Student: The target is the phosphocarrier protein HPr from a Planctomycetota bacterium.

Target sequence: MELRRTVHVVNEQGLHARPCHAVVAMALEYLAELSVCHGEYQVNGKSILSLMTLNAPQGTELLLVASGADAAQLLDVLEDLFRAGFAIGES

Starting nanobody, numbered sequentially along the chain: EVQLQASGGGFVQPGGSLRLSCAASGSTDIRSVVGWFRQAPGKEREFVSAIISGTKIKSYYADSVKGRFTISRDNSKNTVYLQMNSLRAEDTATYYCAPAYLYGGSWYAIYWGQGTQVTVSS

The predicted pose of the binder on its target:
């Protein structure tokens, strides 16, 4: 069953290397497949290089598409990451 | 944003046990990824334990607590627990729970809530 979740890029520098690394690190902990879509452009959400090709600036709306037994849980954690703007620095 | 509250801290003797609780406030669901972190006076915050609740539950522990601490989740109570056994003086710290994520092999909290004090002293 395929699940979908809309997210927004809220951090000022957009979906650059560090956010892409965070997305992949978390996605690899789940069995679900993940795709990230910007309009008709779709990339593998478990590939840092693929995610970087989105080059999504602040304000971009992206669609997360996941399928697999833990797809809902994966989408929840990614939604939290996007909503927080990938705040990295304070552990 | 999700607000998680740590509770259950207290005073305990070395070798003792304590169980901390992490619950989401209000009607908010606790997240599938929850981490425990701690900060001793004058030290940096450090990772303690994390739980990922996907198809299978995965638990992660800092080397300093492996074999002594157990993280668990009770979905019926919307709560994550940290069972701390064989406590030592160096475990004295304020303990925080938070939604967490993994980056570069390290665990990070998305935000910090109010912590609970654990004091281990003879």
């Amino acid at each position: 069953m395929e699940l979908r979740r809309t997210v927004h890029v809220v951090n000022e520098q957009g979906l650059h290397a560090r956010p892409c690394h965070a997305v992949v690190a978390m996605a690899l902990e789940y069995l679900a497949e993940l795709s990230v879509c910007h309009g008709e452009y779709q990339v593998n959400g478990k590939s840092i290089l693929s995610l970087m090709t989105l080059n999504a600036p602040q304000g971009t709306e992206l669609l997360l598409v996941a399928s697999g037994a833990d797809a809902a849980q994966l989408l929840d954690v990614l939604e939290d990451l996007f909503r927080a703007g990938f705040a990295i620095g304070e552990s | 944003e999700v607000q998680l509250q740590a509770s259950g801290g207290g005073f305990v003797q070395p070798g003792g046990s304590l169980r901390l609780s992490c619950a989401a406030s209000g009607s908010t669901d606790i997240r599938s990824v929850v981490g425990w972190f701690r900060q001793a006076p004058g030290k940096e915050r450090e990772f303690v334990s994390a739980i990922i609740s996907g198809t299978k539950i995965k638990s992660y522990y800092a080397d300093s607590v492996k074999g002594r601490f157990t993280i668990s989740r009770d979905n019926s109570k919307n709560t994550v627990y940290l069972q701390m056994n064989s406590l030592r003086a160096e475990d004295t710290a304020t303990y925080y729970c938070a939604p967490a994520y993994l980056y570069g092999g390290s665990w990070y909290a998305i935000y910090w809530g109010q912590g609970t004090q654990v004091t281990v002293s003879s």

All structures and effects on binding here are computed predictions, not measurements.

The first mutant combines Y101G, Y103A and Y108F in the binder's CDR3. Y101 packs against target M26, L81 and I88 and hydrogen-bonds to the A87 backbone. Y103 lies against H21, A22 and I88, and Y108 has no consistent contact. How does it fare?

Tutor: The calculation favors it, so it becomes the baseline. G101 only grazes target M26, A103 keeps A22, and both F108 and binder I110 now pack on L81. Removing two bulky rings may let the loop settle differently against this nonpolar surface, though no single mutation can take the credit.

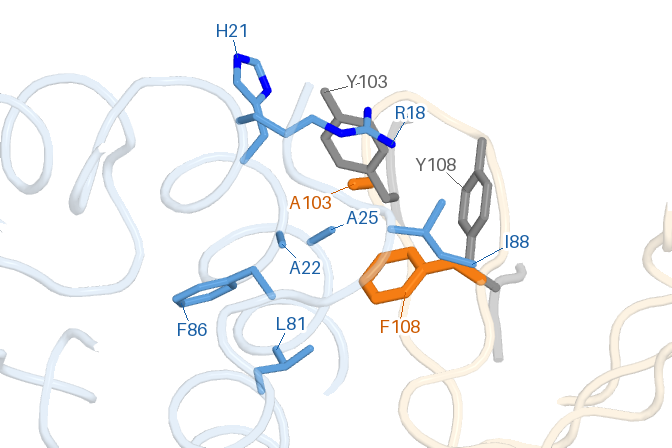
Y103A and Y108F near target H21, A22, L81 and I88, with old side chains gray, new ones orange and target residues blue. In every panel, a dashed line is a polar contact in that particular model; the text counts only contacts that most of the models share.

Student: What about G54A and T55V in CDR2, with L102R in CDR3? G54 skims target E29, Y30 and D70. T55 packs on L31 and hydrogen-bonds to its backbone and to D70. L102 brushes the helix around A25.

Tutor: This mutant is favored too, and all three mutations carry forward. A54 packs on target Y30, V55 keeps L31 without the hydrogen bonds, and R102 makes only light contacts, now including E29. Added nonpolar packing and a positive charge near E29 may both help.

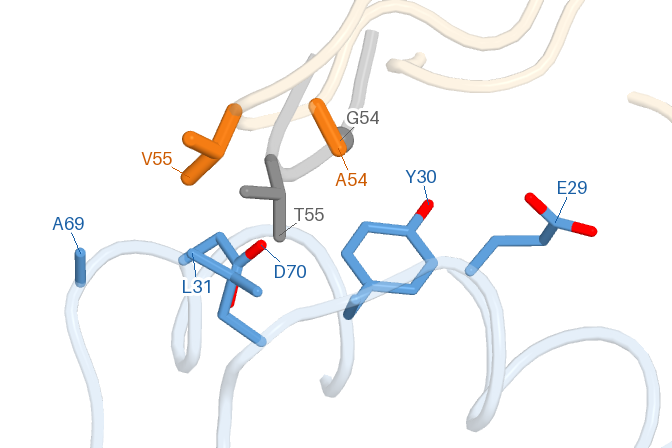
T55V and G54A beside target Y30, L31 and D70.

Student: Next are A54Q, V55G and G101L. A54 rests on target Y30, V55 on L31, and G101 hardly reaches M26.

Tutor: They are strongly disfavored, and no reliable binding pose emerges. Glycine removes the side chain that met L31, while the other two add bulk. Any of these could be responsible.

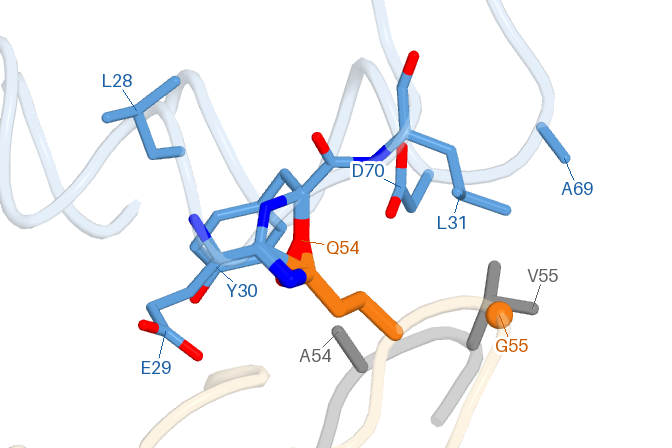
A54Q and V55G near target Y30, L31 and D70.

Student: And S32I in CDR1, with G104S and A109Q in CDR3? S32 hydrogen-bonds to target Y30, while G104 just brushes H21 and A109 brushes A87.

Tutor: The calculation heavily disfavors them and cannot place the binder with confidence. Isoleucine has no hydroxyl to offer Y30, which is a plausible cause, although the CDR3 mutations could also disturb their loop.

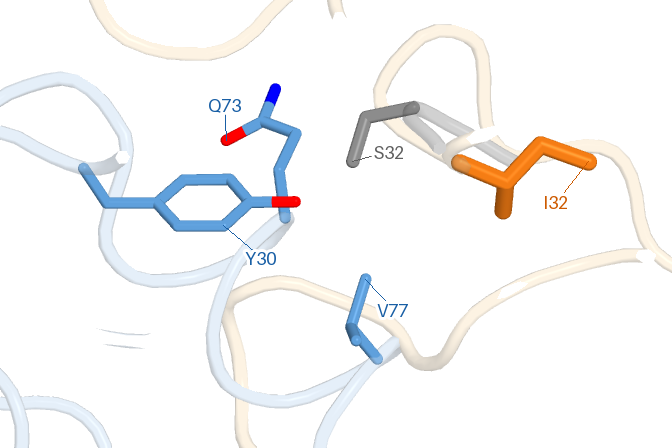
S32I overlaid on the baseline pose, near target Y30, Q73 and V77.

Student: Suppose the mutant carries S32E, I52T and A103P. S32 has that bond to target Y30, I52 in CDR2 packs on E29, and A103 on A22.

Tutor: That is also strongly disfavored, with no dependable pose. Glutamate would bring negative charge near target D80, threonine offers less nonpolar surface, and proline restricts the backbone. Their effects cannot be separated.

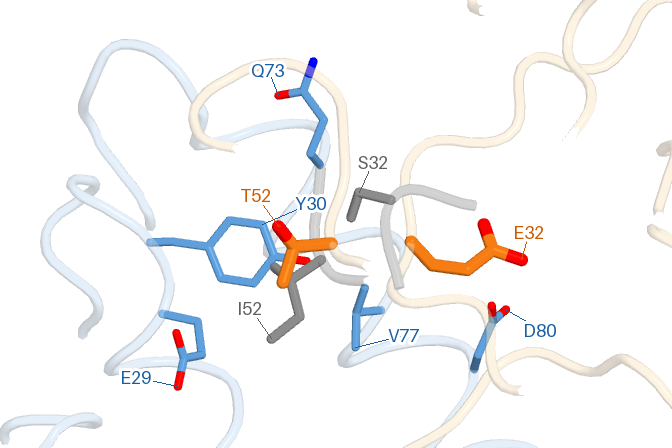
S32E and I52T overlaid on the baseline pose, near target E29, Y30 and D80.

Student: How about W107E, F108Y and Y111K, all in CDR3? W107 has no lasting contact. F108 packs on target A22, L81 and A87, and Y111 lies against D80 and A84, hydrogen-bonding to the D80 backbone.

Tutor: It is disfavored by a wide margin, and the binder's placement becomes uncertain. Lysine might seem suited to D80, but it gives up the ring that covers that part of the helix. Making all three positions more polar may cost too much packing.

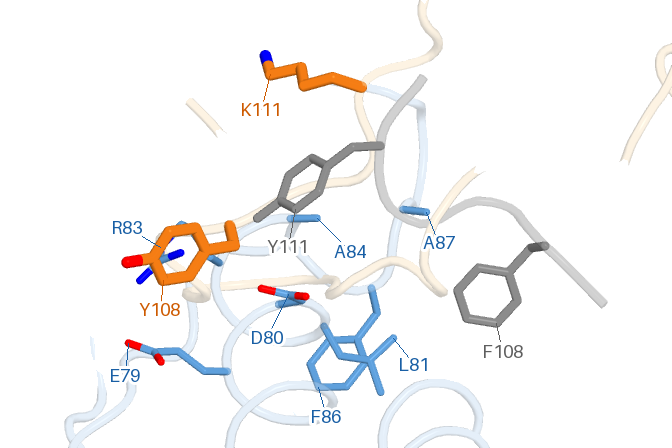
F108Y and Y111K overlaid on the baseline pose, near target D80, L81 and A84.

Student: Then R31N and V33A in CDR1, with Y111V. R31 forms a salt bridge with target D80, V33 packs on M26, and Y111 sits on D80 and A84.

Tutor: The calculation strongly disfavors the set and finds no convincing pose. Asparagine cannot form the salt bridge and valine has less reach than tyrosine, so both contacts with D80 may suffer together.

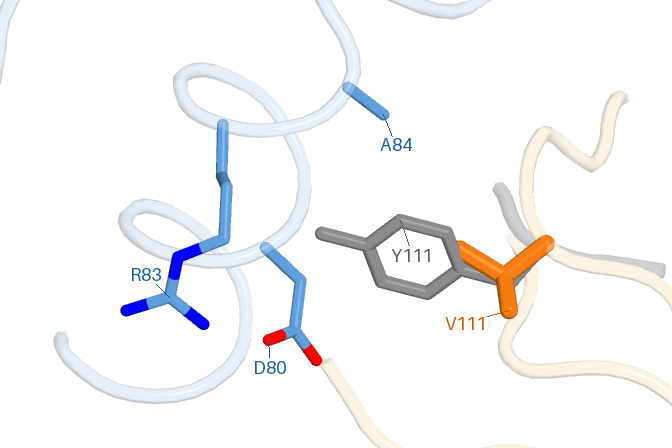
Y111V overlaid on the baseline pose, near target D80, R83 and A84.

Student: What happens with S32R, F108S and I110T? S32 bonds to target Y30, F108 contacts A22, L81 and A87, and I110 in CDR3 packs on D80 and L81.

Tutor: This mutant is heavily disfavored, again without a trustworthy pose. Two hydrophobic partners of L81 become smaller and polar, which probably suits a leucine poorly. Arginine may also crowd the space serine occupies.

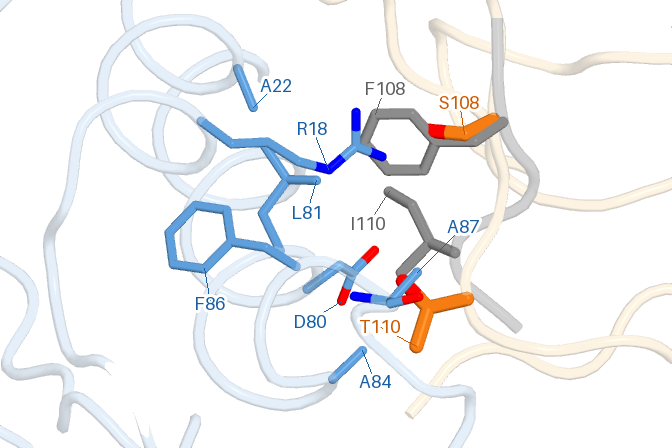
I110T and F108S overlaid on the baseline pose, near target A22, D80 and L81.

Student: Consider V55L, P99N and F108P. V55 touches target L31, P99 in CDR3 has no regular contact, and F108 lies on the patch around L81.

Tutor: It is strongly disfavored, and the predicted arrangement is unreliable. Removing one proline and adding another could reshape CDR3, and the phenyl ring is gone as well. That says little about leucine at 55.

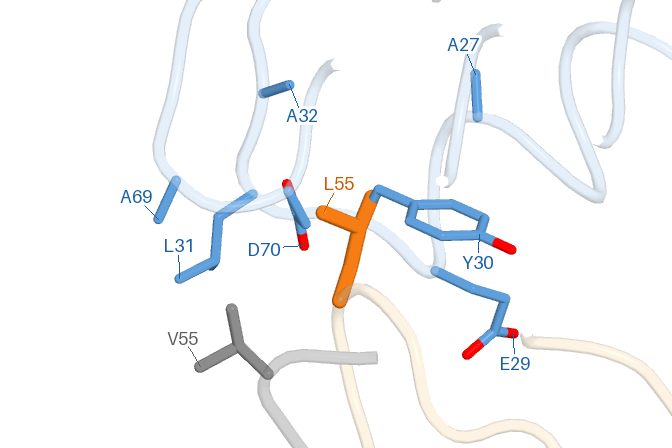
V55L overlaid on the baseline pose, near target L31, A69 and D70.

Student: A54G, A103Y and F108Y each restore a starting residue. At present A54 packs on target Y30, A103 on A22, and F108 on A22, L81 and A87.

Tutor: The calculation strongly disfavors this return. G54 only skims target Y30 and D70, Y103 spreads over R18, H21 and A22, and Y108 meets L81 and I88. Binder R102 even gains a salt bridge to E29. The contacts alone do not explain so large a drop.

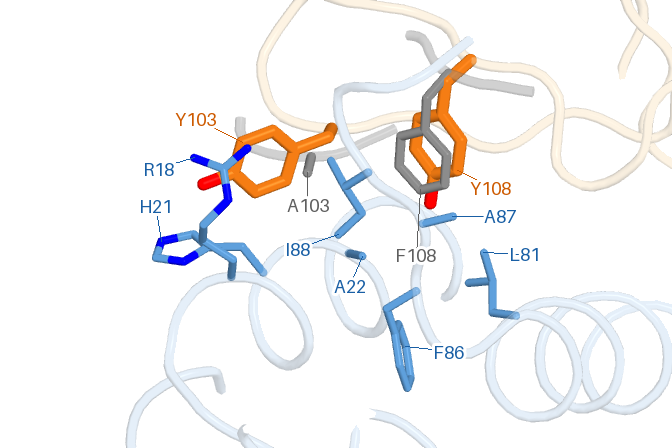
F108Y and A103Y near target R18, H21, A22, L81 and I88.

Student: What does V33A do alone? The valine packs on target M26.

Tutor: It is favored and joins the baseline. A33 only lightly touches target M26, Y30 and V77, but CDR2 gains packing: I52 on Y30, A54 on D70 and V55 on A69. A smaller side chain may let the neighboring loop seat more closely. This also suggests that R31N, Y111V or both were the trouble when V33A accompanied them.

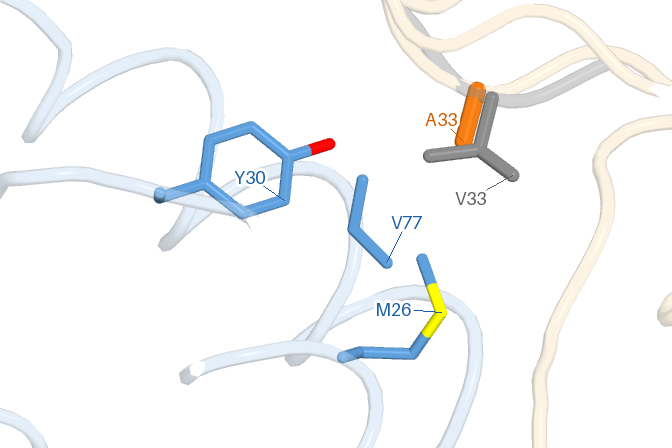
V33A among target M26, Y30 and V77.

Student: From there, what about A33M, R102D and F108Y? A33 makes those light contacts. R102 now packs on target A25 and forms a salt bridge with E29, and F108 contacts L81, A87 and S91.

Tutor: The mutant is disfavored by a large margin, with no credible pose. Aspartate would replace attraction to E29 with repulsion. Tyrosine at 108 again appears in a disfavored mutant, but always in company.

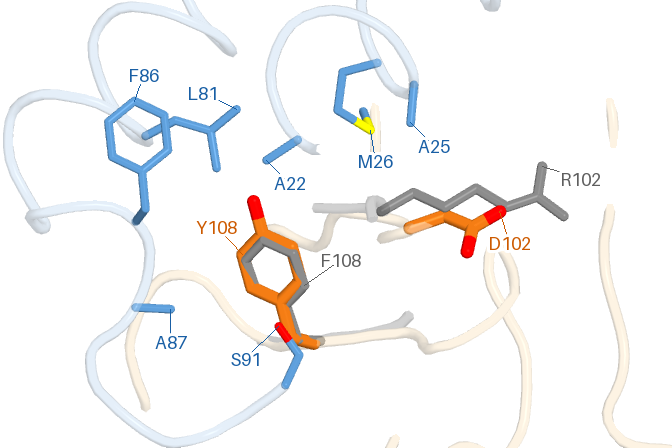
F108Y and R102D overlaid on the baseline pose, near target A25, L81 and A87.

Student: And A54Y, R102V and F108M? A54 packs on target Y30 and D70, R102 meets A25 and E29, and F108 meets L81, A87 and S91.

Tutor: Those are strongly disfavored as well, leaving the pose unresolved. Valine cannot pair with E29, tyrosine may be too large at 54, and methionine lacks the flat ring at 108.

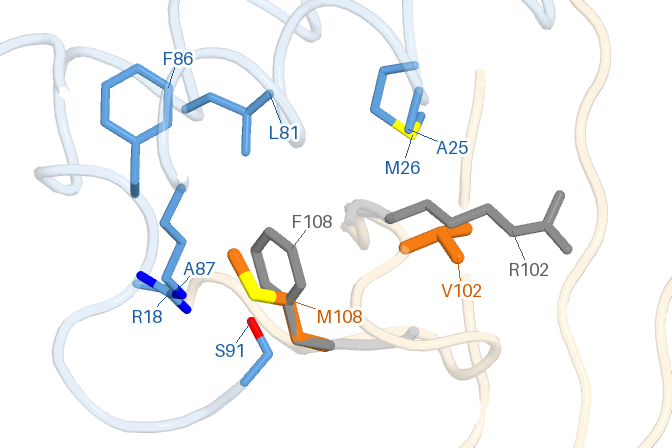
R102V and F108M overlaid on the baseline pose, near target A25, L81 and A87.

Student: Take A33M with V55K and R102K. A33 grazes target M26, Y30 and V77, V55 packs on L31, A69 and D70, and R102 pairs with E29 while resting on A25.

Tutor: The calculation disfavors it, though less severely. K102 keeps both contacts, and M33 packs on target M26. K55 shifts toward E29, Y30 and L31, hydrogen-bonding to the L28 and E29 backbones. Meanwhile binder S32 loses its packing on Q73, I52 on Y30 and A54 on D70. The longer side chains at 33 and 55 may displace CDR2.

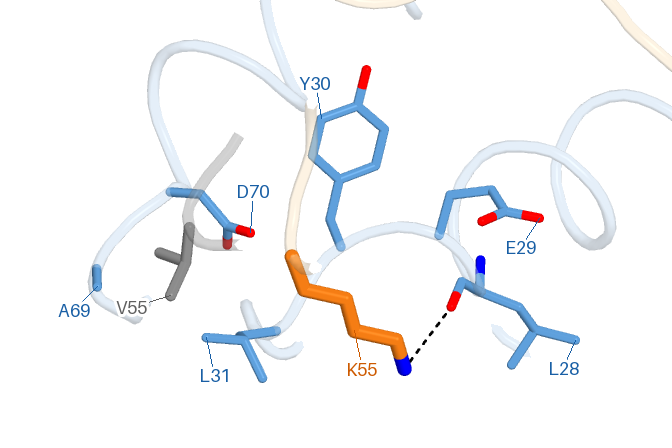
V55K beside target L28, E29, Y30 and L31.

Student: What of S53L and K58T in CDR2, with A109P in CDR3? Neither S53 nor K58 holds a consistent contact in the baseline, and A109 scarcely touches target A87.

Tutor: This mutant is favored and becomes the baseline. L53 only brushes target Q73, T58 brushes E29, and P109 has no stable contact. Elsewhere, binder S32 gains packing on Y30 and a hydrogen bond to the Q73 backbone, and V55's backbone bonds to D70, although R31 loses packing on D76 and A54 on D70. The benefit may be indirect, through loop shape.

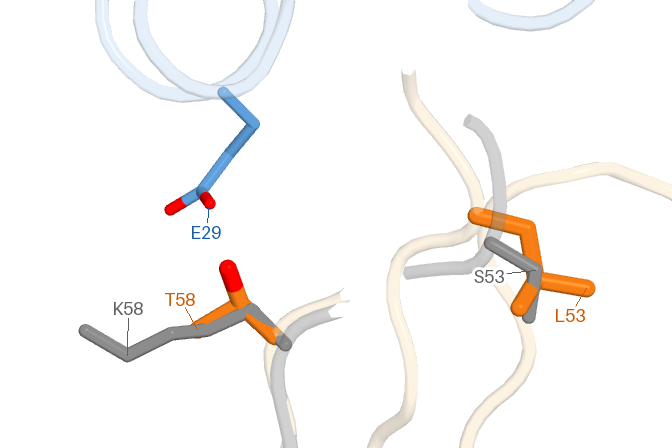
K58T and S53L, with target E29.

Student: How does S32V fare alone? The serine packs on target Y30 and Q73, and hydrogen-bonds to Y30 and the Q73 backbone.

Tutor: It is disfavored, so serine stays. V32 packs on target D76 and V77 instead, without either hydrogen bond. Binder R31 loses its salt bridge to D80 and comes near the like-charged R5, while framework R45 gains a bond to the S91 backbone. The small hydroxyl side chain probably positions CDR1, which fits the disfavored mutants containing isoleucine, glutamate or arginine here.

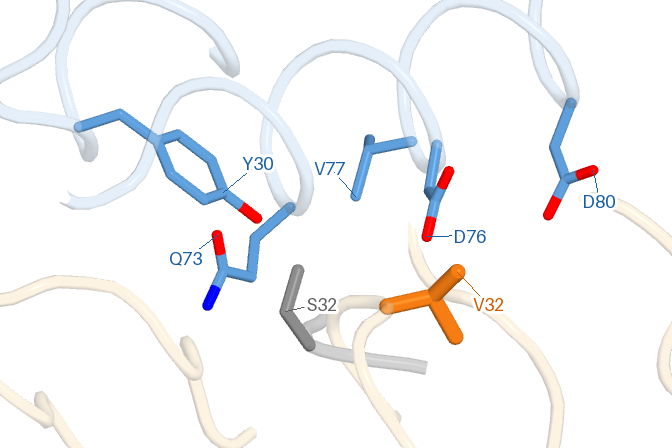
S32V near target Y30, Q73, D76, V77 and D80.

Student: Which design is best overall?

Tutor: The baseline carrying V33A, S53L, G54A, T55V, K58T, Y101G, L102R, Y103A, Y108F and A109P. The calculation favors it far above the start, and its predicted interface is confident.

Its sequence is: EVQLQASGGGFVQPGGSLRLSCAASGSTDIRSAVGWFRQAPGKEREFVSAIILAVKITSYYADSVKGRFTISRDNSKNTVYLQMNSLRAEDTATYYCAPAGRAGGSWFPIYWGQGTQVTVSS

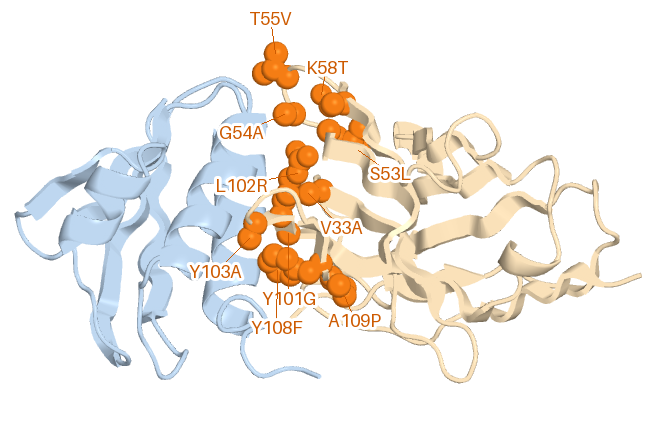
The final complex, with the target pale blue, the binder pale orange and side chains that differ from the start as orange spheres.

Student: So what does this target want from a binder?

Tutor: The predictions favor serine at binder position 32, bonding to target Y30 and Q73, and a small alanine beside it at 33. Those two preferences have single mutations behind them, while the rest are inferred from combinations and contacts.

They favor positive charges facing the target's acidic residues, R31 toward D80 and R102 toward E29, which framework Y60 also hydrogen-bonds. In CDR2, the nonpolar I52, A54 and V55 cover target E29 to L31 and the A69 and D70 loop. In CDR3, a small A103 sits on target A22, hydrophobic F108 and I110 cover L81, and aromatic Y111 lies over D80 and A84.

The predictions argue against losing the hydroxyl at 32, adding bulk at 33 or 54, removing the positive charge at 31 or 102, replacing the ring at 111, or turning the partners of target L81 polar.